# Interface substitutions in a minibinder against an alpha/beta hydrolase

The target is an alpha/beta hydrolase from Sphingomonadales.

Target sequence: MQARSHEDIRRPQLGWTMMETPRFLSEAAMLAMAWPMLLRAPAGDGHPVMVLPGFATNDAMTGLLRAYLAKLGYAVFPWDLGWNLDQHSAGENGEHLAERIEAIAQLTGRKVSLVGWSLGGVIAREAARRDHGALRQVVTLGSPFTGNPRATSLTTLYELLTGNKVSSDETAARYARGHDPLPVPSSAIFSRSDGITAWENCVSQIDPQTENIEVHCSHFGFVSNPGVFWAVADRLALPEGQWAPFVPKGPFAGFFP

Starting binder sequence: DDDDDDDDALELAAAFFEAIKKNDFSGVDISKIFRKLLASDDDDELYLAVYFFMSLLMSRPDPETFRLAYEVFQKLMERERR

This is the structural model for those sequences.
């Protein structure tokens, strides 16, 4: 069902929210069983990949995804900025994240791929808009970078804790432009059964190097779901300058509707 | 020394968030916070309970967190059964 207006976008049904825990546990069990097959994804070329955590989490949350990508052969980095509490966790103007990205690019001599989960993907997209010179691509996992920022019960808590208003003119302007394509290749991985974020907030306008990939996944499962891990590995394996849209095939095709 | 029994569930969730932010849970009764949030009839409080339970479980894996995870999981399954 297509949303006709941003204000019509609503938070996920409570039933999906309450199923997050059992779905995550099921996805983690499937990840354990699928691990040998997941390691048959195309080998990494050693380029640097940074993984960014979600709201109110830290690098521990992305540990399994980072271990998987490292096992495939990528040079994997945590964001290493501690707890992700809001868009300012990367610096008031994103400068701490930008310094990390530049340092990694200089260390490795290669452009960095960003894989951002939830709020981490919002931050990764902003980083690419500010300065994409060291970035190879951006992959987002259930990241609410556009649409209606009030389509979550987290909005009230965020405003209470930070003093920032979601409806401020600056925030509204950022969300209004949030669905526009990035200046680098990007894949927005999202789930219509996400129990935390409205999936409509997680999709981008399409262009020749921008895509949306639907997956069967819980919100927290983005960091434990074998289909997601496969899709991320597939996107990272594309040779630089040879971007092509995702095609769900192989042993994990059933995770993509 | 604060009287947690008088706090509403949203204020308890805010205290829990501050504990995450400081990485210091010494002054917070996590089990009491989750029990209050999960007992709520308010959909927003249930949403927050699920979110912070999952955030804690995945970001701070220790024996007490796993014991709380089992209790939360049981309560969620009971609320989902009809």
């Amino acid at each position: 069902m297509q949303a006709r207006s941003h204000e019509d976008i609503r938070r996920p049904q409570l039933g999906w929210t309450m199923m997050e825990t059992p779905r995550f546990l099921s996805e983690a069990a499937m990840l354990a069983m699928a691990w040998p097959m997941l390691l048959r994804a195309p080998a990494g070329d050693g380029h640097p990949v940074m993984v960014l955590p979600g709201f109110a989490t830290n690098d521990a949350m992305t540990g399994l995804l980072r271990a998987y990508l490292a096992k495939l052969g990528y040079a994997v980095f945590p964001w290493d900025l501690g707890w992700n509490l809001d868009q300012h966790s990367a610096g008031e103007n994103g400068e701490h994240l930008a310094e990390r990205i530049e340092a990694i690019a200089q260390l490795t001599g290669r452009k960095v791929s960003l894989v951002g989960w939830s709020l981490g993907g919002v931050i990764a997209r902003e980083a690419a808009r500010r300065d994409h010179g060291a970035l190879r691509q951006v992959v987002t996992l259930g990241s609410p970078f556009t649409g209606n920022p009030r389509a979550t019960s987290l909005t009230t808590l965020y405003e209470l804790l930070t003093g920032n208003k979601v409806s401020s003119d600056e925030t509204a302007a950022r969300y209004a432009r949030g669905h526009d394509p990035l200046p680098v290749p990007s894949s927005a991985i999202f789930s219509r059964s996400d129990g935390i974020t409205a999936w409509e907030n997680c999709v981008s306008q399409i262009d020749p190097q921008t895509e949306n990939i639907e997956v069967h996944c819980s919100h927290f499962g983005f960091v434990s779901n074998p289909g997601v891990f496969w899709a991320v590995a597939d996107r990272l394996a594309l040779p630089e300058g040879q971007w092509a849209p995702f095609v769900p095939k192989g042993p994990f095709a059933g995770f993509f509707p | 020394d604060d009287d947690d029994d008088d706090d509403d569930a949203l204020e308890l969730a805010a205290a829990f968030f501050e504990a995450i932010k400081k990485n210091d849970f010494s002054g917070v009764d996590i089990s009491k916070i989750f029990r209050k949030l999960l007992a709520s009839d308010d959909d927003d409080e249930l949403y927050l309970a699920v979110y912070f339970f999952m955030s804690l479980l995945m970001s701070r894996p220790d024996p007490e967190t796993f014991r709380l995870a089992y209790e939360v999981f049981q309560k969620l399954m009971e609320r989902e059964r009809r």

All structures and binding effects described here are computed predictions, and none is an experimental measurement.

## 1. L10K/Y47I

The first trial combines L10K and Y47I. In the starting design, which is the initial baseline, Leu10 of helix 1 rests against target Leu160. Binder Tyr47, in helix 3, contacts target Thr17, Ser153, Leu154 and Ile196, and hydrogen-bonds to Thr152 and the Ile196 backbone.

Under L10K/Y47I, predicted binding is essentially unaffected, and the baseline is kept. Lys10 still reaches target Leu160, while Ile47 retains only Thr17 and Ser153. The tyrosine's hydrogen bonds therefore appear dispensable, at least in this combination.

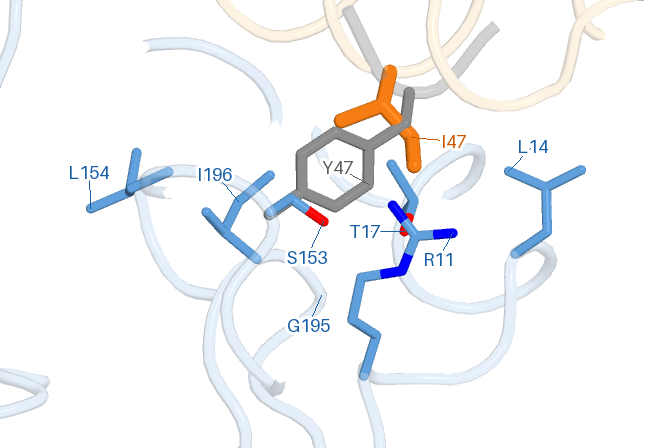
Y47I near target Thr17, Ser153 and Ile196, with the old side chain gray, the new one orange and target residues blue. In every panel, a dashed line is a polar contact in that particular model; the discussion ignores those that don't recur across predictions.

## 2. L46E/V50L

L46E/V50L alters two residues of binder helix 3: Leu46, which lies against target Leu14, and Val50, which meets target Thr17.

With both substitutions present, the binder's hold is predicted to loosen, and neither is kept. No reliable pose emerges, so the new contacts are unknown. A carboxylate beside a nonpolar leucine could be costly, as could a differently shaped side chain at position 50.

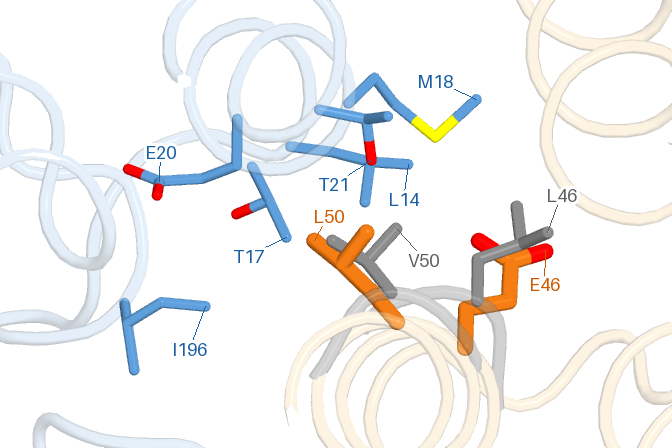
V50L and L46E, shown with target Leu14, Thr17 and Met18.

## 3. K21R/L46R/Y47H/Y51S

This trial introduces K21R/L46R/Y47H/Y51S. Binder Lys21 touches target Leu85, Leu46 touches Leu14, and Tyr47 sits among Thr17, Ser153, Leu154 and Ile196. Binder Tyr51 nestles against target Phe55, Leu154, Ile196 and Phe220, and hydrogen-bonds to the Phe55 backbone.

When the set is introduced into the baseline, predicted binding declines, so it is discarded. The binder cannot be placed with confidence. Removing the Tyr51 ring from its hydrophobic surroundings is a plausible cause, although the other substitutions may contribute.

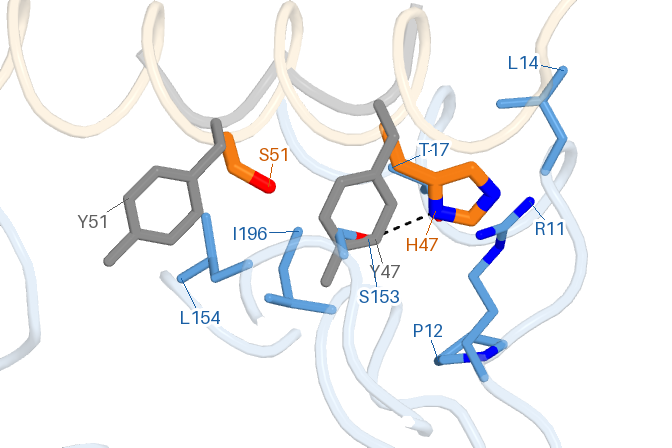
Y47H and Y51S, shown with target Thr17, Leu154 and Ile196.

## 4. S59I/R79K

S59I/R79K replaces binder Ser59, which contacts target Trp83 from helix 3, and Arg79, which contacts target Met18 from helix 4.

Relative to the baseline, the pair leaves the modelled association about the same and is not carried forward. Neither new residue keeps a stable contact, and the pose shifts, with binder Lys21 moving from target Leu85 to Trp83. The original contacts may matter little, or the rearrangement may compensate for them.

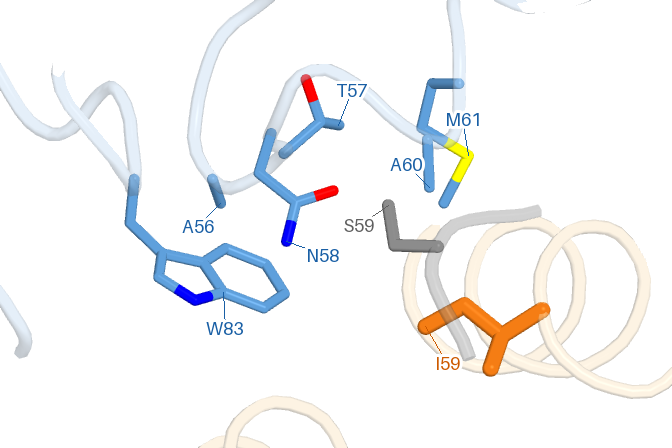
S59I, shown with target Thr57, Met61 and Trp83.

## 5. L10M/K21M/Y51M/R79L

L10M/K21M/Y51M/R79L spans three binder helices. Leu10, Lys21 and Arg79 touch target Leu160, Leu85 and Met18, respectively, while Tyr51 occupies the site around target Phe55 and Phe220.

Under these substitutions, computed binding is worse, and the baseline stands. There is no dependable pose to inspect. Positions 10 and 79 have tolerated other changes, so suspicion falls on positions 21 and 51. Methionine is hydrophobic, but it supplies neither the flat ring nor the hydroxyl of Tyr51.

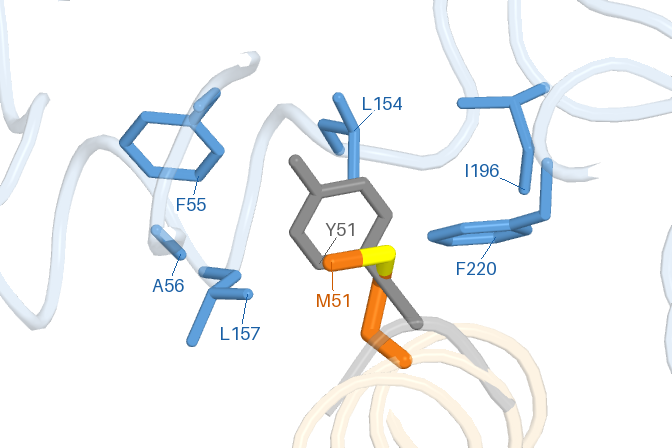
Y51M, shown with target Phe55, Leu154, Ile196 and Phe220.

## 6. D43E/S59A

D43E/S59A lengthens binder Asp43, which touches target Leu14, and removes the hydroxyl of Ser59, beside target Trp83.

With this pair present, the binder's hold is expected to stay much as it is, and the baseline is unchanged. Glu43 keeps the Leu14 contact and forms a salt bridge with target Arg11, while Ala59 only grazes target Met61. Binder Asp44 loses its hydrogen bond to target Ser153, so gains and losses may cancel.

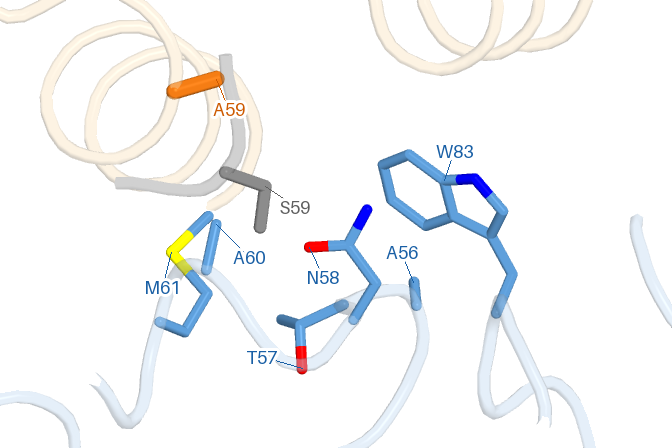
S59A, shown with target Met61 and Trp83.

## 7. L46M/Y47E/M54A/L76E

The substitutions here are L46M/Y47E/M54A/L76E. Binder Leu46 and Leu76 cover target Leu14 and Met18, respectively, and Tyr47 reaches between target Thr17 and Ile196. Binder Met54 lies against target Thr21, Phe24 and Phe220.

When these changes enter the baseline, modelled binding declines, and they are dropped. The binding geometry is uncertain. The set shortens a hydrophobic side chain and brings two negative charges toward largely uncharged surface, either of which could be unfavorable.

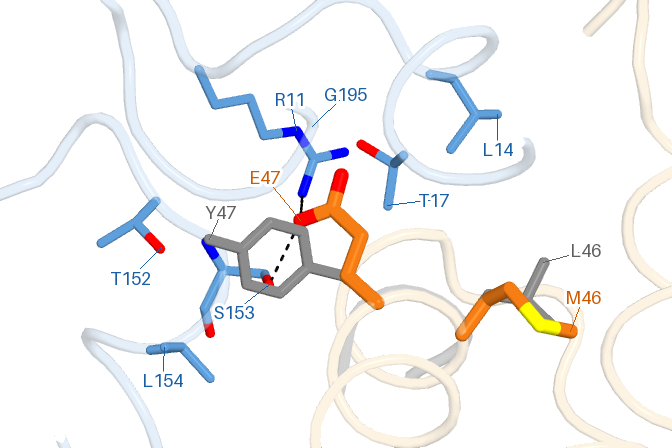
Y47E and L46M, shown with target Arg11, Leu14, Thr17 and Ser153.

## 8. Y51N/F52Y

Y51N/F52Y changes neighboring aromatic residues of the binder. Tyr51 hydrogen-bonds to the backbone of target Phe55 amid nonpolar side chains, and Phe52 leans on target Leu157.

Relative to the baseline, the pair weakens the predicted association and is rejected. No trustworthy pose is obtained. Serine, methionine and asparagine at position 51 have each accompanied a decline, which suggests that the tyrosine matters. None is an isolated change, however, and here the added hydroxyl at position 52 could also interfere.

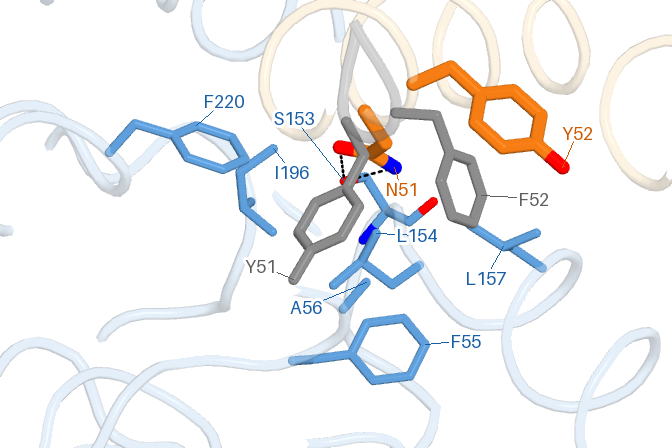
Y51N and F52Y, shown with target Phe55, Leu157 and Phe220.

## 9. L48I/V50I

L48I/V50I places two isoleucines in binder helix 3, where Leu48 contacts target Leu157 and Val50 contacts target Thr17.

Under L48I/V50I, predicted binding is better, and this design becomes the baseline. Ile48 only brushes target Ser153, Leu154 and Leu157, whereas Ile50 keeps Thr17 and extends to Met18. That added packing may explain the gain, although the substitutions are not separated. Unlike the leucine of trial 2, isoleucine enlarges position 50 while preserving valine's branching at the beta carbon.

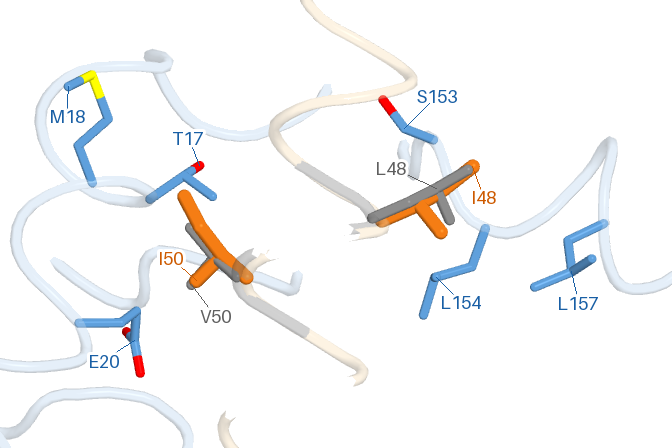
V50I and L48I, shown with target Thr17, Met18 and Leu157.

## 10. D62T/E80A

D62T/E80A removes two acidic groups from the binder. Asp62 lies in a loop with no persistent target contact, and Glu80 in helix 4 touches target Met18.

With both substitutions present, the predicted hold on the target remains about level, and they are not retained. Thr62 likewise finds no steady partner, and Ala80 makes only marginal contact with Met18. Neither charge seems important to the interface.

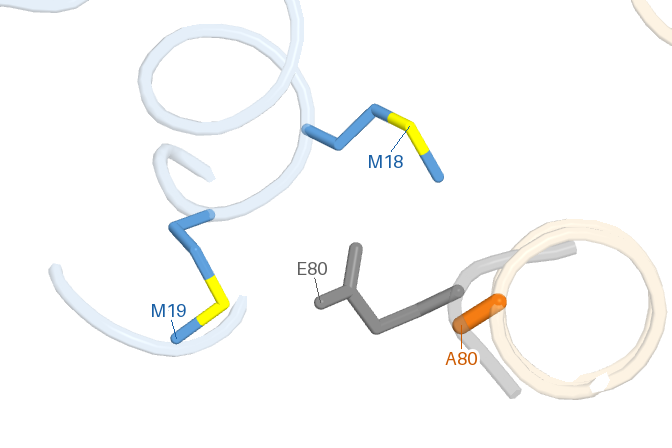
E80A, shown with target Met18 and Met19.

## 11. S55V

S55V replaces a serine in binder helix 3 that hydrogen-bonds to the backbone of target Ala56.

When S55V is introduced into the baseline, computed binding improves, and the substitution is carried forward. Valine gives up the hydrogen bond and only skims target Ala56, Thr57 and Met61. Elsewhere, binder Leu57 gains contact with target Phe24 and Leu25, and Ala14 with target Leu160, while Ile20 leaves target Trp83. The gain belongs to this single substitution, but it may arise indirectly, through better seating of the helices.

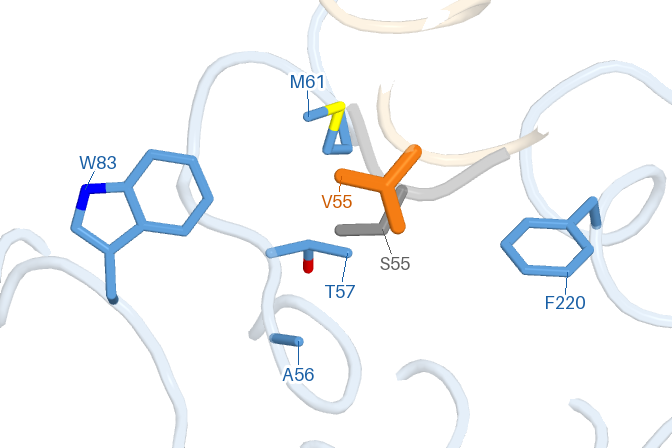
S55V, shown with target Ala56, Thr57 and Met61.

## 12. D43E/L46V

D43E/L46V modifies binder Asp43 and Leu46, both of which rest on target Leu14.

Relative to the baseline, the pair strengthens the predicted association and is adopted. Both new residues keep the Leu14 contact, Glu43 forms a salt bridge with target Arg11, and binder Tyr47 now also meets Arg11. Glutamate's longer reach plausibly helps, but the same salt bridge brings no net gain in trial 6. The benefit may therefore depend on Val46 or on other differences between the two designs.

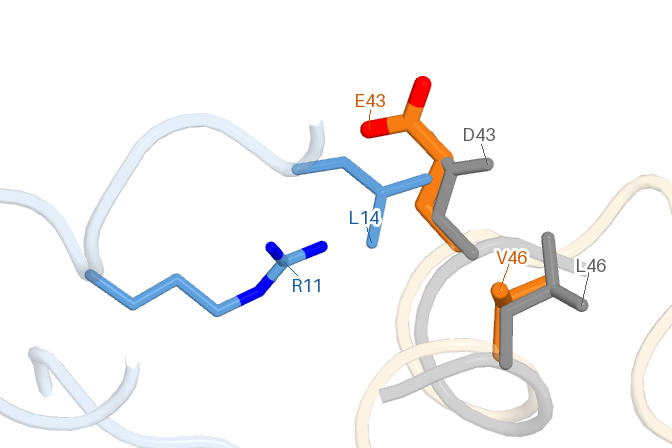
D43E and L46V, shown with target Arg11 and Leu14.

## 13. F17I/F73L

F17I/F73L removes two aromatic rings from the binder. In the current baseline, Phe17 of helix 1 contacts target Ala56, Trp83, Leu85 and Leu161, and Phe73 of helix 4 contacts target Pro22.

Under F17I/F73L, modelled binding is worse, so both phenylalanines stay. Ile17 scarcely reaches target Leu85 and Leu161, whereas Leu73 keeps Pro22 and adds Thr21. Position 17 is thus the likelier source of the loss, with isoleucine apparently too small to span the patch.

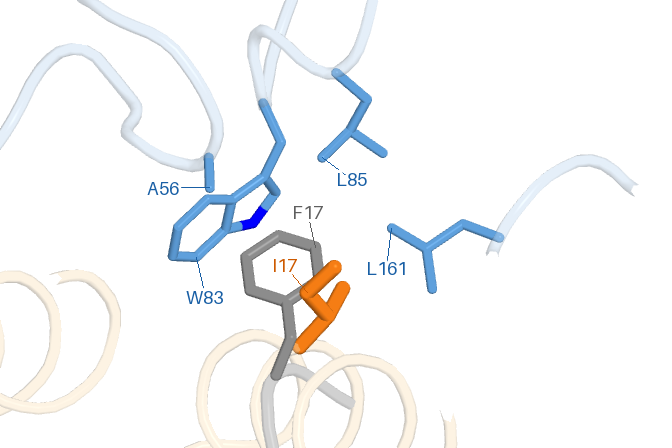
F17I, shown with target Ala56, Trp83, Leu85 and Leu161.

## 14. M77V

M77V shortens binder Met77, a helix 4 residue without a consistent target contact.

With Val77 present, the binder's hold is predicted to stay about the same, and the baseline keeps methionine. Valine makes only glancing contact with target Met18, as might be expected of a peripheral position.

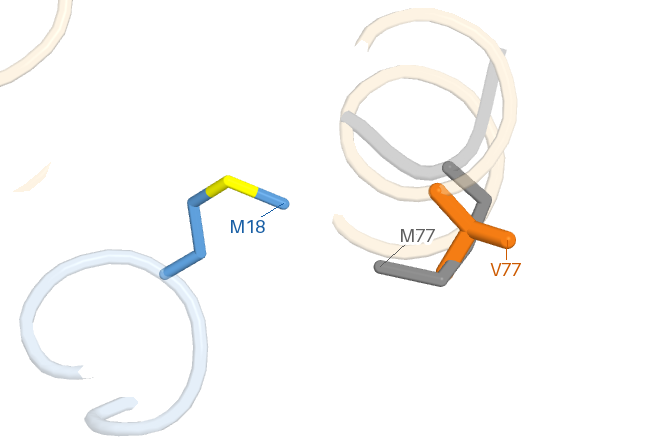
M77V, shown with target Met18.

## 15. F17Y/Y47I/F52L/S59A

This trial combines F17Y/Y47I/F52L/S59A. Binder Phe17 covers target Ala56, Trp83, Leu85 and Leu161, while Tyr47 contacts target Arg11, Thr17, Ser153, Leu154 and Ile196, hydrogen-bonding to the Ile196 backbone. Binder Phe52 meets target Ala56 and Leu157, and Ser59 lightly touches target Met61 and Trp83.

When the set is introduced into the baseline, predicted binding improves, and all four substitutions are kept. Tyr17 preserves the ring's contacts and adds a hydrogen bond to the target Ala56 backbone. Ile47 lies against target Arg11, Leu14, Thr17 and Ser153, while binder Val46 loses contact with Leu14. Leu52 retains target Leu157, and Ala59 grazes target Met61. Since Y47I and S59A appear earlier in neutral pairs, the new hydrogen bond is an attractive explanation, but its contribution is not isolated.

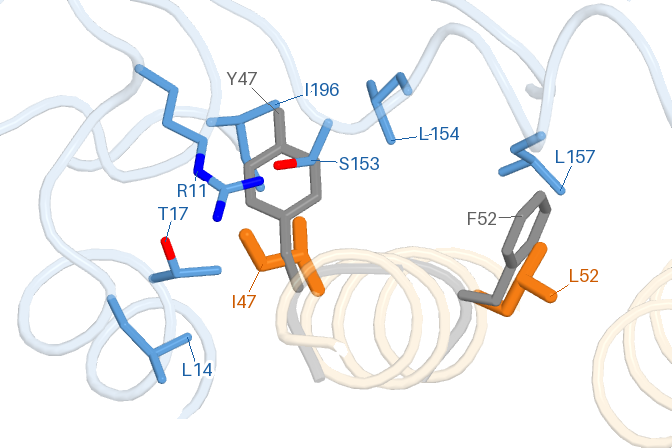
Y47I and F52L, shown with target Arg11, Leu14, Thr17, Ser153 and Leu157.

## The resulting design and the target's preferences

The best design is that of trial 15, which is predicted to bind far better than the start. It carries F17Y/D43E/L46V/Y47I/L48I/V50I/F52L/S55V/S59A, and its interface is modelled with confidence.

Final binder sequence: DDDDDDDDALELAAAFYEAIKKNDFSGVDISKIFRKLLASDDEDEVIIAIYLFMVLLMARPDPETFRLAYEVFQKLMERERR

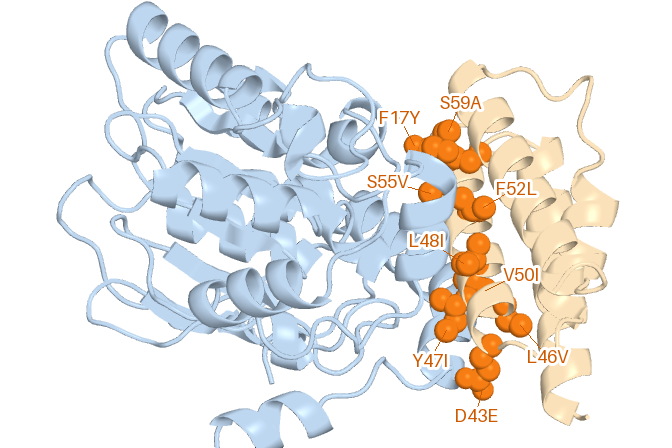
The final complex, with the target pale blue, the binder pale orange and side chains that differ from the start as orange spheres.

The predictions favor a mostly hydrophobic interface built on binder helix 3. At its center, Tyr51 joins aromatic packing to a hydrogen bond with the target Phe55 backbone, while Met54, Leu57 and Met58 gather around target Phe24. Beta-branched nonpolar residues suit positions 50 and 55, and aliphatic side chains suffice at 46, 47, 48 and 52. Acidic residues at 43 and 44 pair with target Arg11. On the flanking helices, position 17 favors an aromatic ring, with tyrosine also able to bond to the target Ala56 backbone, and Phe73 and Leu76 cover target Pro22 and Met18.

The predictions argue against replacing Tyr51, shrinking positions 17 or 54, and placing charge at 46, 47 or 76. Each of these cautions is inferred from combined substitutions, and the case for keeping Tyr51 is the most consistently supported.